# A minibinder against a RepB-like DNA primase domain

A lysine in a loop, flanked by two of the binder's helices, marked this site on a RepB-like DNA primase domain-containing protein from Pseudomonadota. The binder was a three-helix design of 64 residues. All structures and binding effects here were computed, and none was measured.

Target: MPIMSNVLTPDITQANHFLDLLGADDAFTFQTFDDNGNRKDGRLARVFHGTLDQHLPKLSRLQQQGAGVFVMVNEGDGVIHADSATCRTTKNVVSVRALWVDLDGSPLQPVLDAHDPDIVVESSPNRWHAYWLTNDCARADFKLRQQQIAAKFKGDPKVCDLPRVMRLPGFWHQKSEPFMTRLVQLEAKK

Starting design: SKAAEELYEAQQEILKALKAAGLNDEELKEAVAIYKKPLMKRFGKDSEFKIDITGFFESILNDR

Predicted complex (target, then binder):
């Protein structure tokens, strides 16, 4: 059996840092999908709820098989519903942790000029995500607020559903040449 | 497992059919709902292999 000659090692320090910013000591819902768009191997589509440490062996193995590793940004309750057989549905979302934009090729600088994000992620080369942490966005308001942010910065308007997942920094984007999705270290403004 | 292999084969046949059909976003959403329901009915209760059928179809809708 052919085995990948390069091992894509996750940067766990970076992944934990991102998760701690979203919610210190929280549990998270992780999602994987096959990054190979021609293959789209359904066996690589998995959902796990808990801590990164708890699921790291499985997430690392799935990444080695070609999966992208994602996390549900909003807080989930981990309950597996019989009708969907997953814990990553709208019903699972108990609170909004952040508002954010997937710029999808649109430039980052207008975002930085308008309102400093709490987190910036480079998901793949020159593709940016920007996050604003919040504790006062009601679930019912989330979709509209996400749509407004996407419209303002010419981001992806589909990123507006409560159980939306985003790439986890520290793990590898593999749709083309492997690229570690990374937290962006911006110059200190203060 | 044997059930996981059957699900995989079914998913690949569906993917091939959806790619060949050239559907727009609304047509794809409708087609996904039609294909997903019987797979969930047949395989959704099988906890042995933990494959996320809902997530698989979501990934098709998001990639277009």
């Amino acid at each position: 059996m052919p085995i990948m000659s390069n091992v894509l090692t996750p940067d766990i320090t970076q992944a934990n840092h991102f998760l701690d910013l979203l919610g210190a000591d929280d549990a998270f819902t992780f999602q994987t999908f096959d990054d190979n768009g021609n293959r789209k191997d359904g066996r690589l589509a998995r959902v796990f709820h808990g801590t990164l440490d708890q699921h790291l062996p499985k997430l690392s193995r799935l990444q080695q098989q070609g999966a992208g590793v994602f996390v549900m940004v909003n807080e989930g309750d981990g309950v597996i519903h019989a009708d969907s057989a997953t814990c990553r549905t709208t019903k699972n979302v108990v609170s909004v942790r952040a508002l954010w934009v997937d710029l999808d090729g649109s430039p980052l600088q207008p975002v930085l000029d308008a309102h400093d994000p709490d987190i910036v992620v480079e998901s793949s080369p020159n593709r940016w995500h920007a996050y604003w942490l919040t504790n006062d966005c009601a679930r019912a308001d989330f979709k509209l607020r996400q749509q407004q942010i996407a419209a303002k910065f010419k981001g992806d308007p589909k990123v507006c559903d409560l159980p939306r997942v985003m790439r986890l920094p520290g793990f590898w984007h593999q749709k083309s040449e492997p690229f570690m999705t990374r937290l962006v270290q911006l110059e200190a403004k203060k | 497992s044997k059930a996981a292999e059957e699900l995989y084969e079914a998913q690949q046949e569906i993917l091939k059919a959806l790619k060949a059909a050239g559907l727009n976003d609304e047509e794809l959403k409708e087609a996904v709902a039609i294909y997903k329901k019987p797979l969930m009915k047949r395989f959704g209760k099988d906890s042995e292999f933990k494959i996320d059928i809902t997530g698989f179809f979501e990934s098709i809708l998001n990639d277009r």

Each mutant was built on the working design, the best so far, and compared with it.

## Around the target's Lys40

F56L changed a helix 3 residue that rested on target Gly42. With it introduced, predicted affinity fell. Leucine kept that contact, but probably covered the exposed glycine backbone less well than a flat ring.

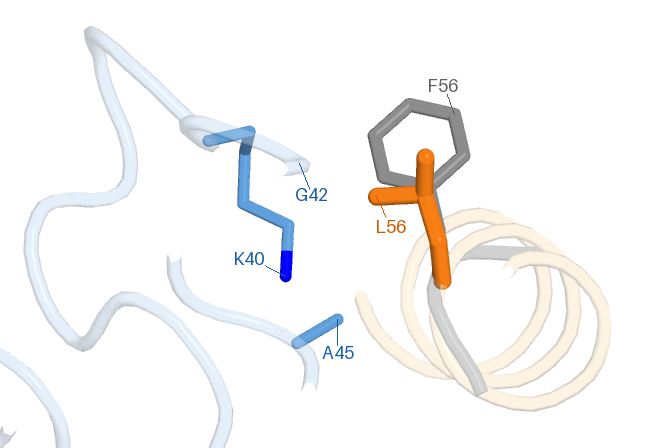
F56L near target Lys40, Gly42 and Ala45, with the old side chain gray, the new one orange and target residues blue. The close-ups each come from a single predicted structure, whose polar contacts are dashed; the discussion ignores those that don't recur across predictions.

L15N+G55S altered Leu15, which lay against target Lys40 from helix 1, and Gly55, which grazed target Gln31 and Phe33 from helix 3. Computationally, this mutant bound very unfavorably and had no reliable pose. Lost nonpolar contact with the lysine's stem or crowding at position 55 could have been responsible.

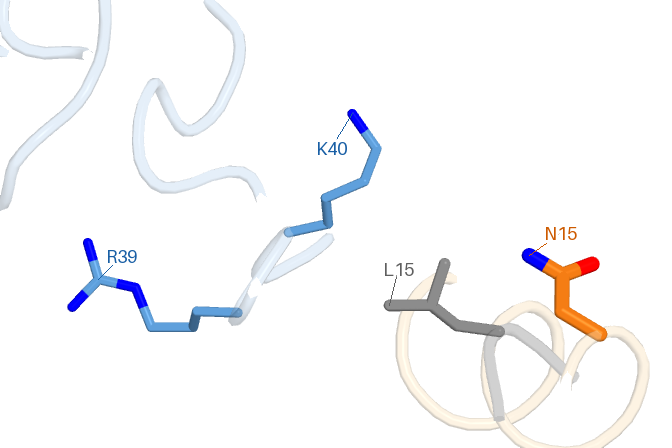
L15N, overlaid on the earlier pose, near target Arg39 and Lys40.

E27A+S59G+R64N came next. Glu27 had no lasting target contact, Ser59 met target Phe33 and hydrogen-bonded to Lys40, and terminal Arg64 brushed target Lys158. Together the changes helped predicted binding, and this became the working design. Gly59 kept only faint contacts, while Asn64 lay on Phe33 and bonded through its backbone to Lys40. Shedding a positive charge may have suited this basic surface, though no change was isolated.

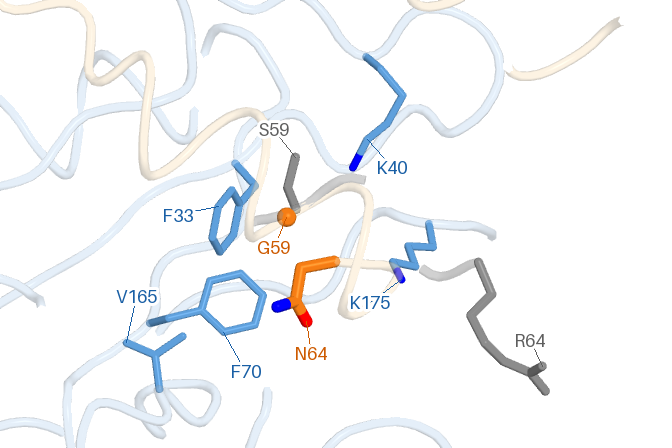
R64N and S59G, with the old binder overlaid on the new pose, near target Phe33, Lys40 and Lys175.

E5A+F56P replaced Glu5, which skimmed target Arg43, and Phe56, on target Gly42. This binder was expected to bind far less tightly, and no dependable pose emerged. Proline lacks a backbone NH and may have disrupted helix 3.

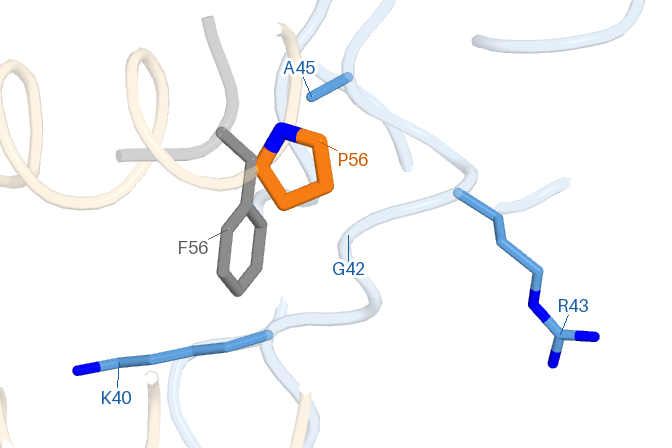
F56P near target Lys40, Gly42, Arg43 and Ala45.

Y8H+Q12L+K50A altered Tyr8, against target Asp41 and Arg43; Gln12, hydrogen-bonded to the backbone of target Arg39 and Lys40; and Lys50, whose backbone bonded to target Arg46. Carrying these, the binder was predicted to bind much worse, with its placement uncertain. Leucine's inability to replace the glutamine's bonds was one plausible cause.

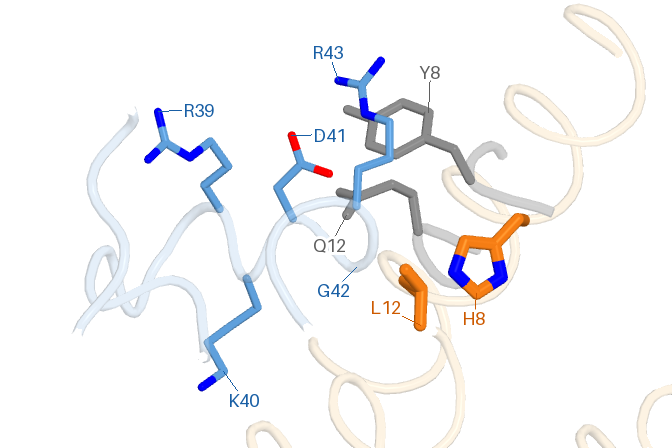
Q12L and Y8H, overlaid on the earlier pose, beside target Arg39 through Arg43.

D63W changed an aspartate that now only brushed target Lys175. By prediction, the mutant may well have bound far less avidly. Tryptophan spread over target Asp35, Asn36, Gly37, Lys40 and Lys175, but the extra contact apparently could not replace a negative charge near the lysines.

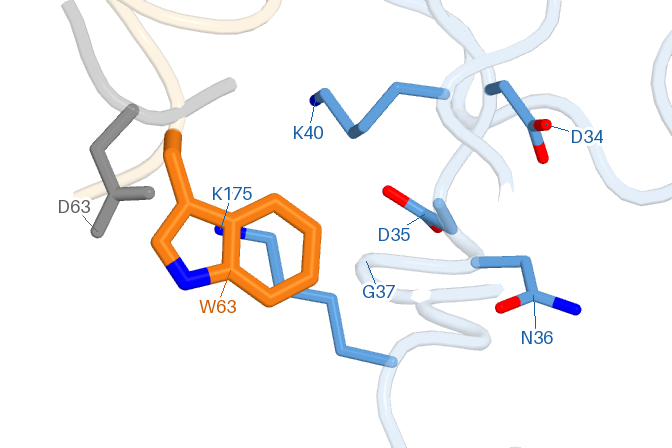
D63W near target Asp35, Asn36, Gly37, Lys40 and Lys175.

## The target's Asp41 and Arg43

L15R+I51V replaced Leu15, on target Lys40, and Ile51 of helix 3, on target Arg43. Modelled affinity dropped steeply, and the pose was unresolved. Arginine may have been repelled by the lysine, while valine offered less reach.

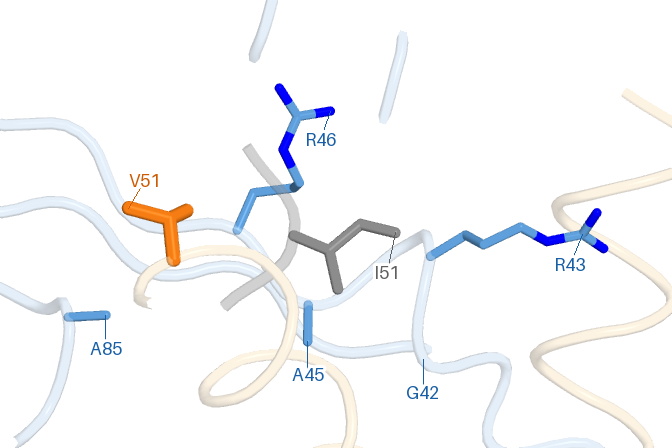
I51V, overlaid on the earlier pose, near target Arg43, Ala45 and Arg46.

Y8F removed only the hydroxyl from the ring lying against target Asp41 and Arg43. Computationally, it compared very unfavorably with the working design. Phenylalanine kept both contacts, so these did not explain the loss. The hydroxyl may have suited the charged surroundings, although binder Lys50 also came near the like-charged target Lys58.

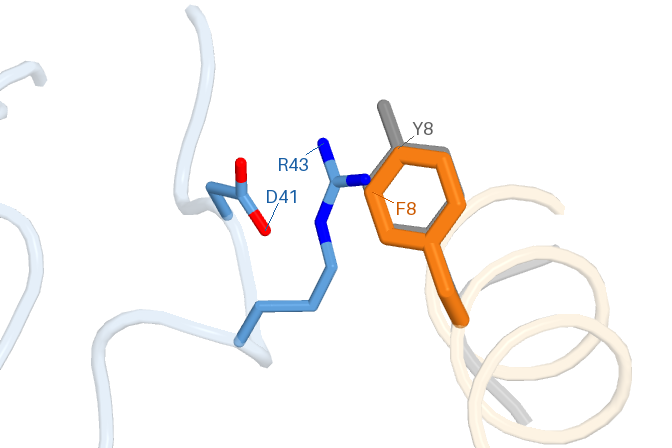
Y8F beside target Asp41 and Arg43.

Y8H+Q11R+T54S altered Tyr8 again, along with Gln11, which grazed target Gly42, and Thr54, which bonded to the backbone of target Ser84 and leaned on Thr86. The combination badly hurt predicted binding. His8 and Ser54 held no stable contacts. Arg11 formed a salt bridge with target Asp41 but sat near Arg43, so repulsion may have added to those losses.

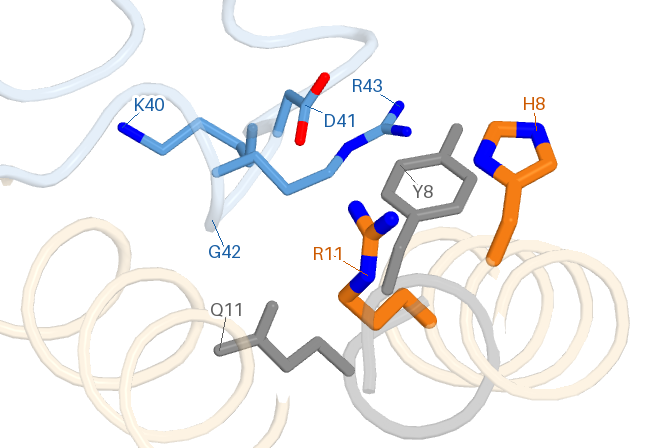
Q11R and Y8H near target Lys40, Asp41, Gly42 and Arg43.

Y8W+M40G exchanged Tyr8, on target Asp41 and Arg43, and Met40 of helix 2, on target Ser84 and Ala85. The binder was expected to bind much less tightly and could not be placed reliably. Tryptophan may have been too bulky, or glycine may have loosened helix 2.

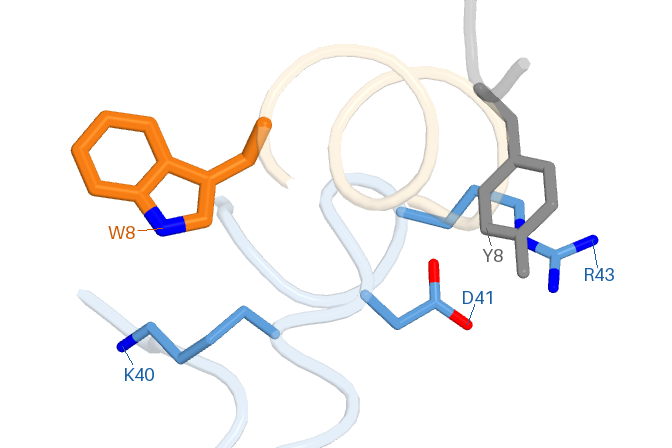
Y8W, overlaid on the earlier pose, near target Lys40, Asp41 and Arg43.

## Helix 3 and the target's Arg46

D52K+T54S+N62H changed three helix 3 residues. Asp52 hydrogen-bonded to target Gln31, paired backbones with Ala45 and touched Arg46 and Val47. Thr54 held target Ser84 and Thr86, and Asn62 bonded to target Arg164. The mutant was predicted to bind far worse. Lys52 lay against target Arg43, Ser54 lost its hold, and His62 met target Phe33 and Phe70. Charge reversal among arginines was a likely contributor.

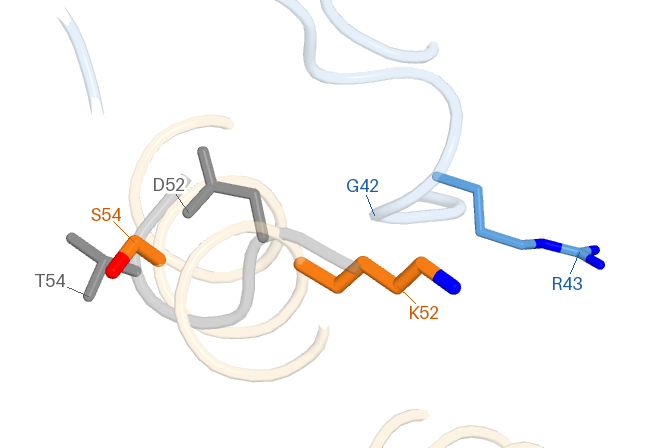
D52K and T54S, with the old binder overlaid on the new pose, with target Gly42 and Arg43.

I51F replaced the isoleucine resting on target Arg43. In the model, the mutant may well have bound less avidly. The ring still met Arg43 but was perhaps too rigid to fit well, and binder Glu58 came near the like-charged target Asp161.

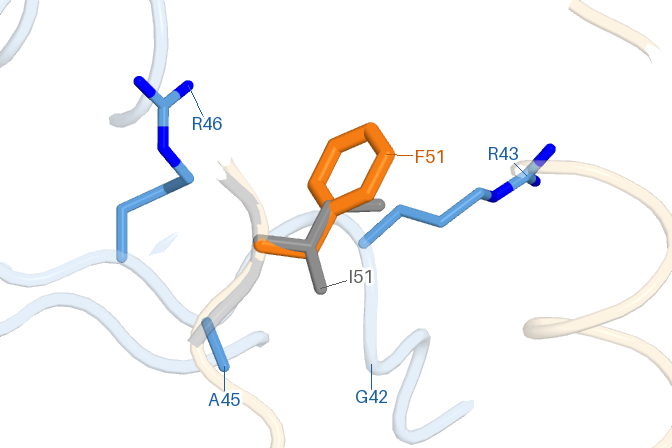
I51F near target Gly42, Arg43, Ala45 and Arg46.

I51M replaced the same isoleucine on target Arg43. Predicted affinity rose, and this became the working design. Met51 lay along target Arg46, while binder Asp52 now touched Arg43 and formed a salt bridge with Arg46. The flexible, unbranched side chain probably allowed this rearrangement.

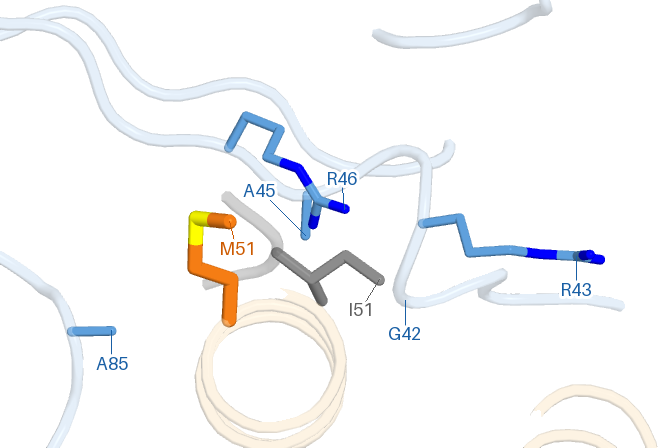
I51M near target Arg43, Arg46 and Ala85.

D52F+D63G removed Asp52, with that salt bridge and its contacts with target Gly42 and Arg43, and Asp63, at the edge of target Lys175. Computationally, the mutant bound very unfavorably, without a trustworthy pose. Losing both acids presumably weakened attraction to the basic site.

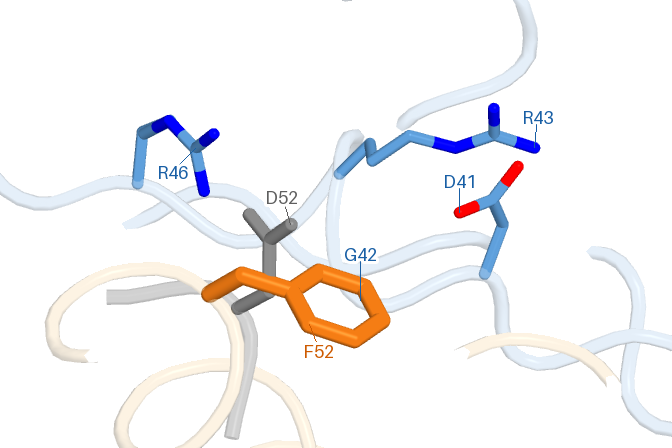
D52F, overlaid on the earlier pose, near target Asp41, Gly42, Arg43 and Arg46.

## The target's Arg39 loop and Phe33

Q12L, now alone, replaced the glutamine bonded to the backbone of target Arg39. It severely hurt predicted binding and left no credible pose. Leucine cannot hydrogen-bond through its side chain, suggesting that this bond helped position helix 1.

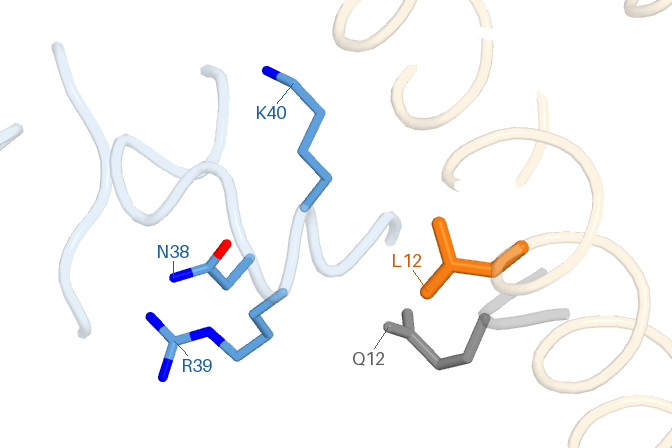
Q12L, overlaid on the earlier pose, near target Asn38, Arg39 and Lys40.

Y8L+M51L+G55P altered Tyr8, on target Asp41; Met51, on target Arg46; and Gly55, which skimmed target Phe33 and Ala45. Much looser binding was expected, and the pose was uncertain. Proline within helix 3 was a plausible cause, though either leucine could have contributed.

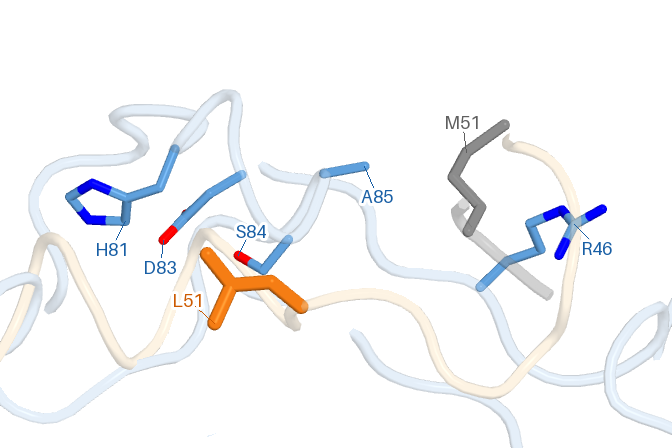
M51L, overlaid on the earlier pose, near target Arg46, Ser84 and Ala85.

G55I+F56L+I60K changed Gly55, close to target Phe33 and Ala45; Phe56, now on target Lys40; and Ile60, which brushed that lysine. Carrying these, the binder was predicted to bind far worse, with no settled placement. F56L had already cost predicted affinity alone, and bulk at 55 or positive charge at 60 may have deepened the loss.

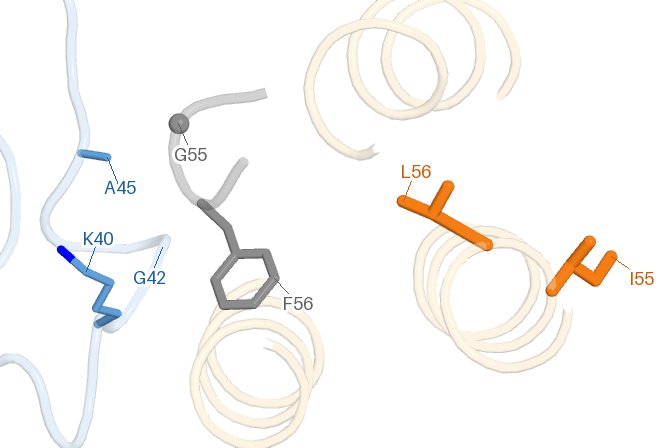
G55I and F56L, overlaid on the earlier pose, near target Lys40, Gly42 and Ala45.

S47D+N62Q replaced Ser47, which had no persistent target contact, and Asn62, against target Phe33. By prediction, the mutant may well have bound more avidly, and it became the working design. Asp47 just reached target Ala85, while Gln62 stayed on Phe33 and hydrogen-bonded to the backbone of target Val165. Glutamine's extra length may have allowed that bond, but the two changes were not separated.

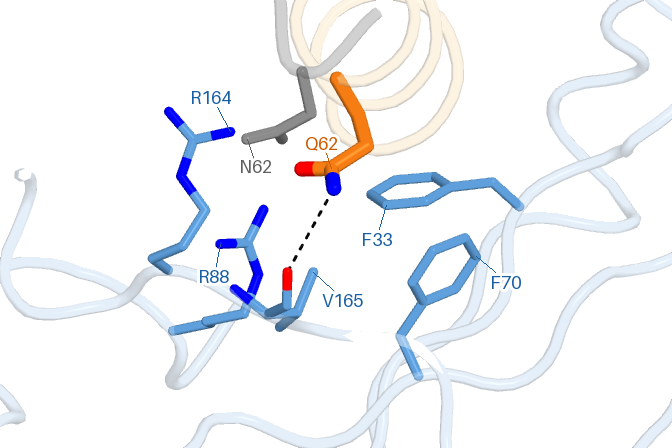
N62Q near target Phe33, Phe70, Arg164 and Val165.

## What the target wants

The best design carried E27A+S47D+I51M+S59G+N62Q+R64N. It was predicted to bind far better than the starting design, with a confidently modelled interface.

Final design: SKAAEELYEAQQEILKALKAAGLNDEALKEAVAIYKKPLMKRFGKDDEFKMDITGFFEGILQDN

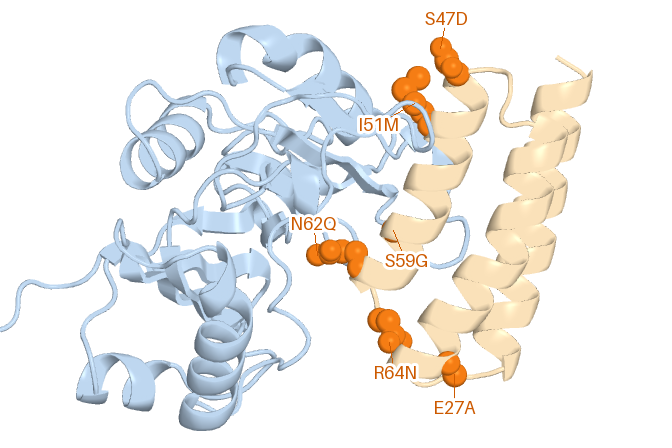
The final complex, with the target pale blue, the binder pale orange and side chains differing from the start as orange spheres.

On helix 1, the predictions favored tyrosine at 8 against target Asp41 and glutamine at 12 bonding to the backbone of target Arg39. On helix 3, they favored flexible methionine at 51 along target Arg46, phenylalanine at 56 on target Lys40, and aspartate at 63, which ended in salt bridges with target Lys40 and Lys175.

Support for nonpolar Leu15, acidic Asp52, hydrogen-bonding Thr54 and Gln62, and tiny Gly55 came only from combined changes. Binder Glu58, paired with target Arg88, was never varied.

The predictions argued against aromatic bulk at 51 or 63 and against losing the polar groups at 8 and 12. Less directly, they disfavored proline within helix 3 and new positive charges facing the target's lysines and arginines.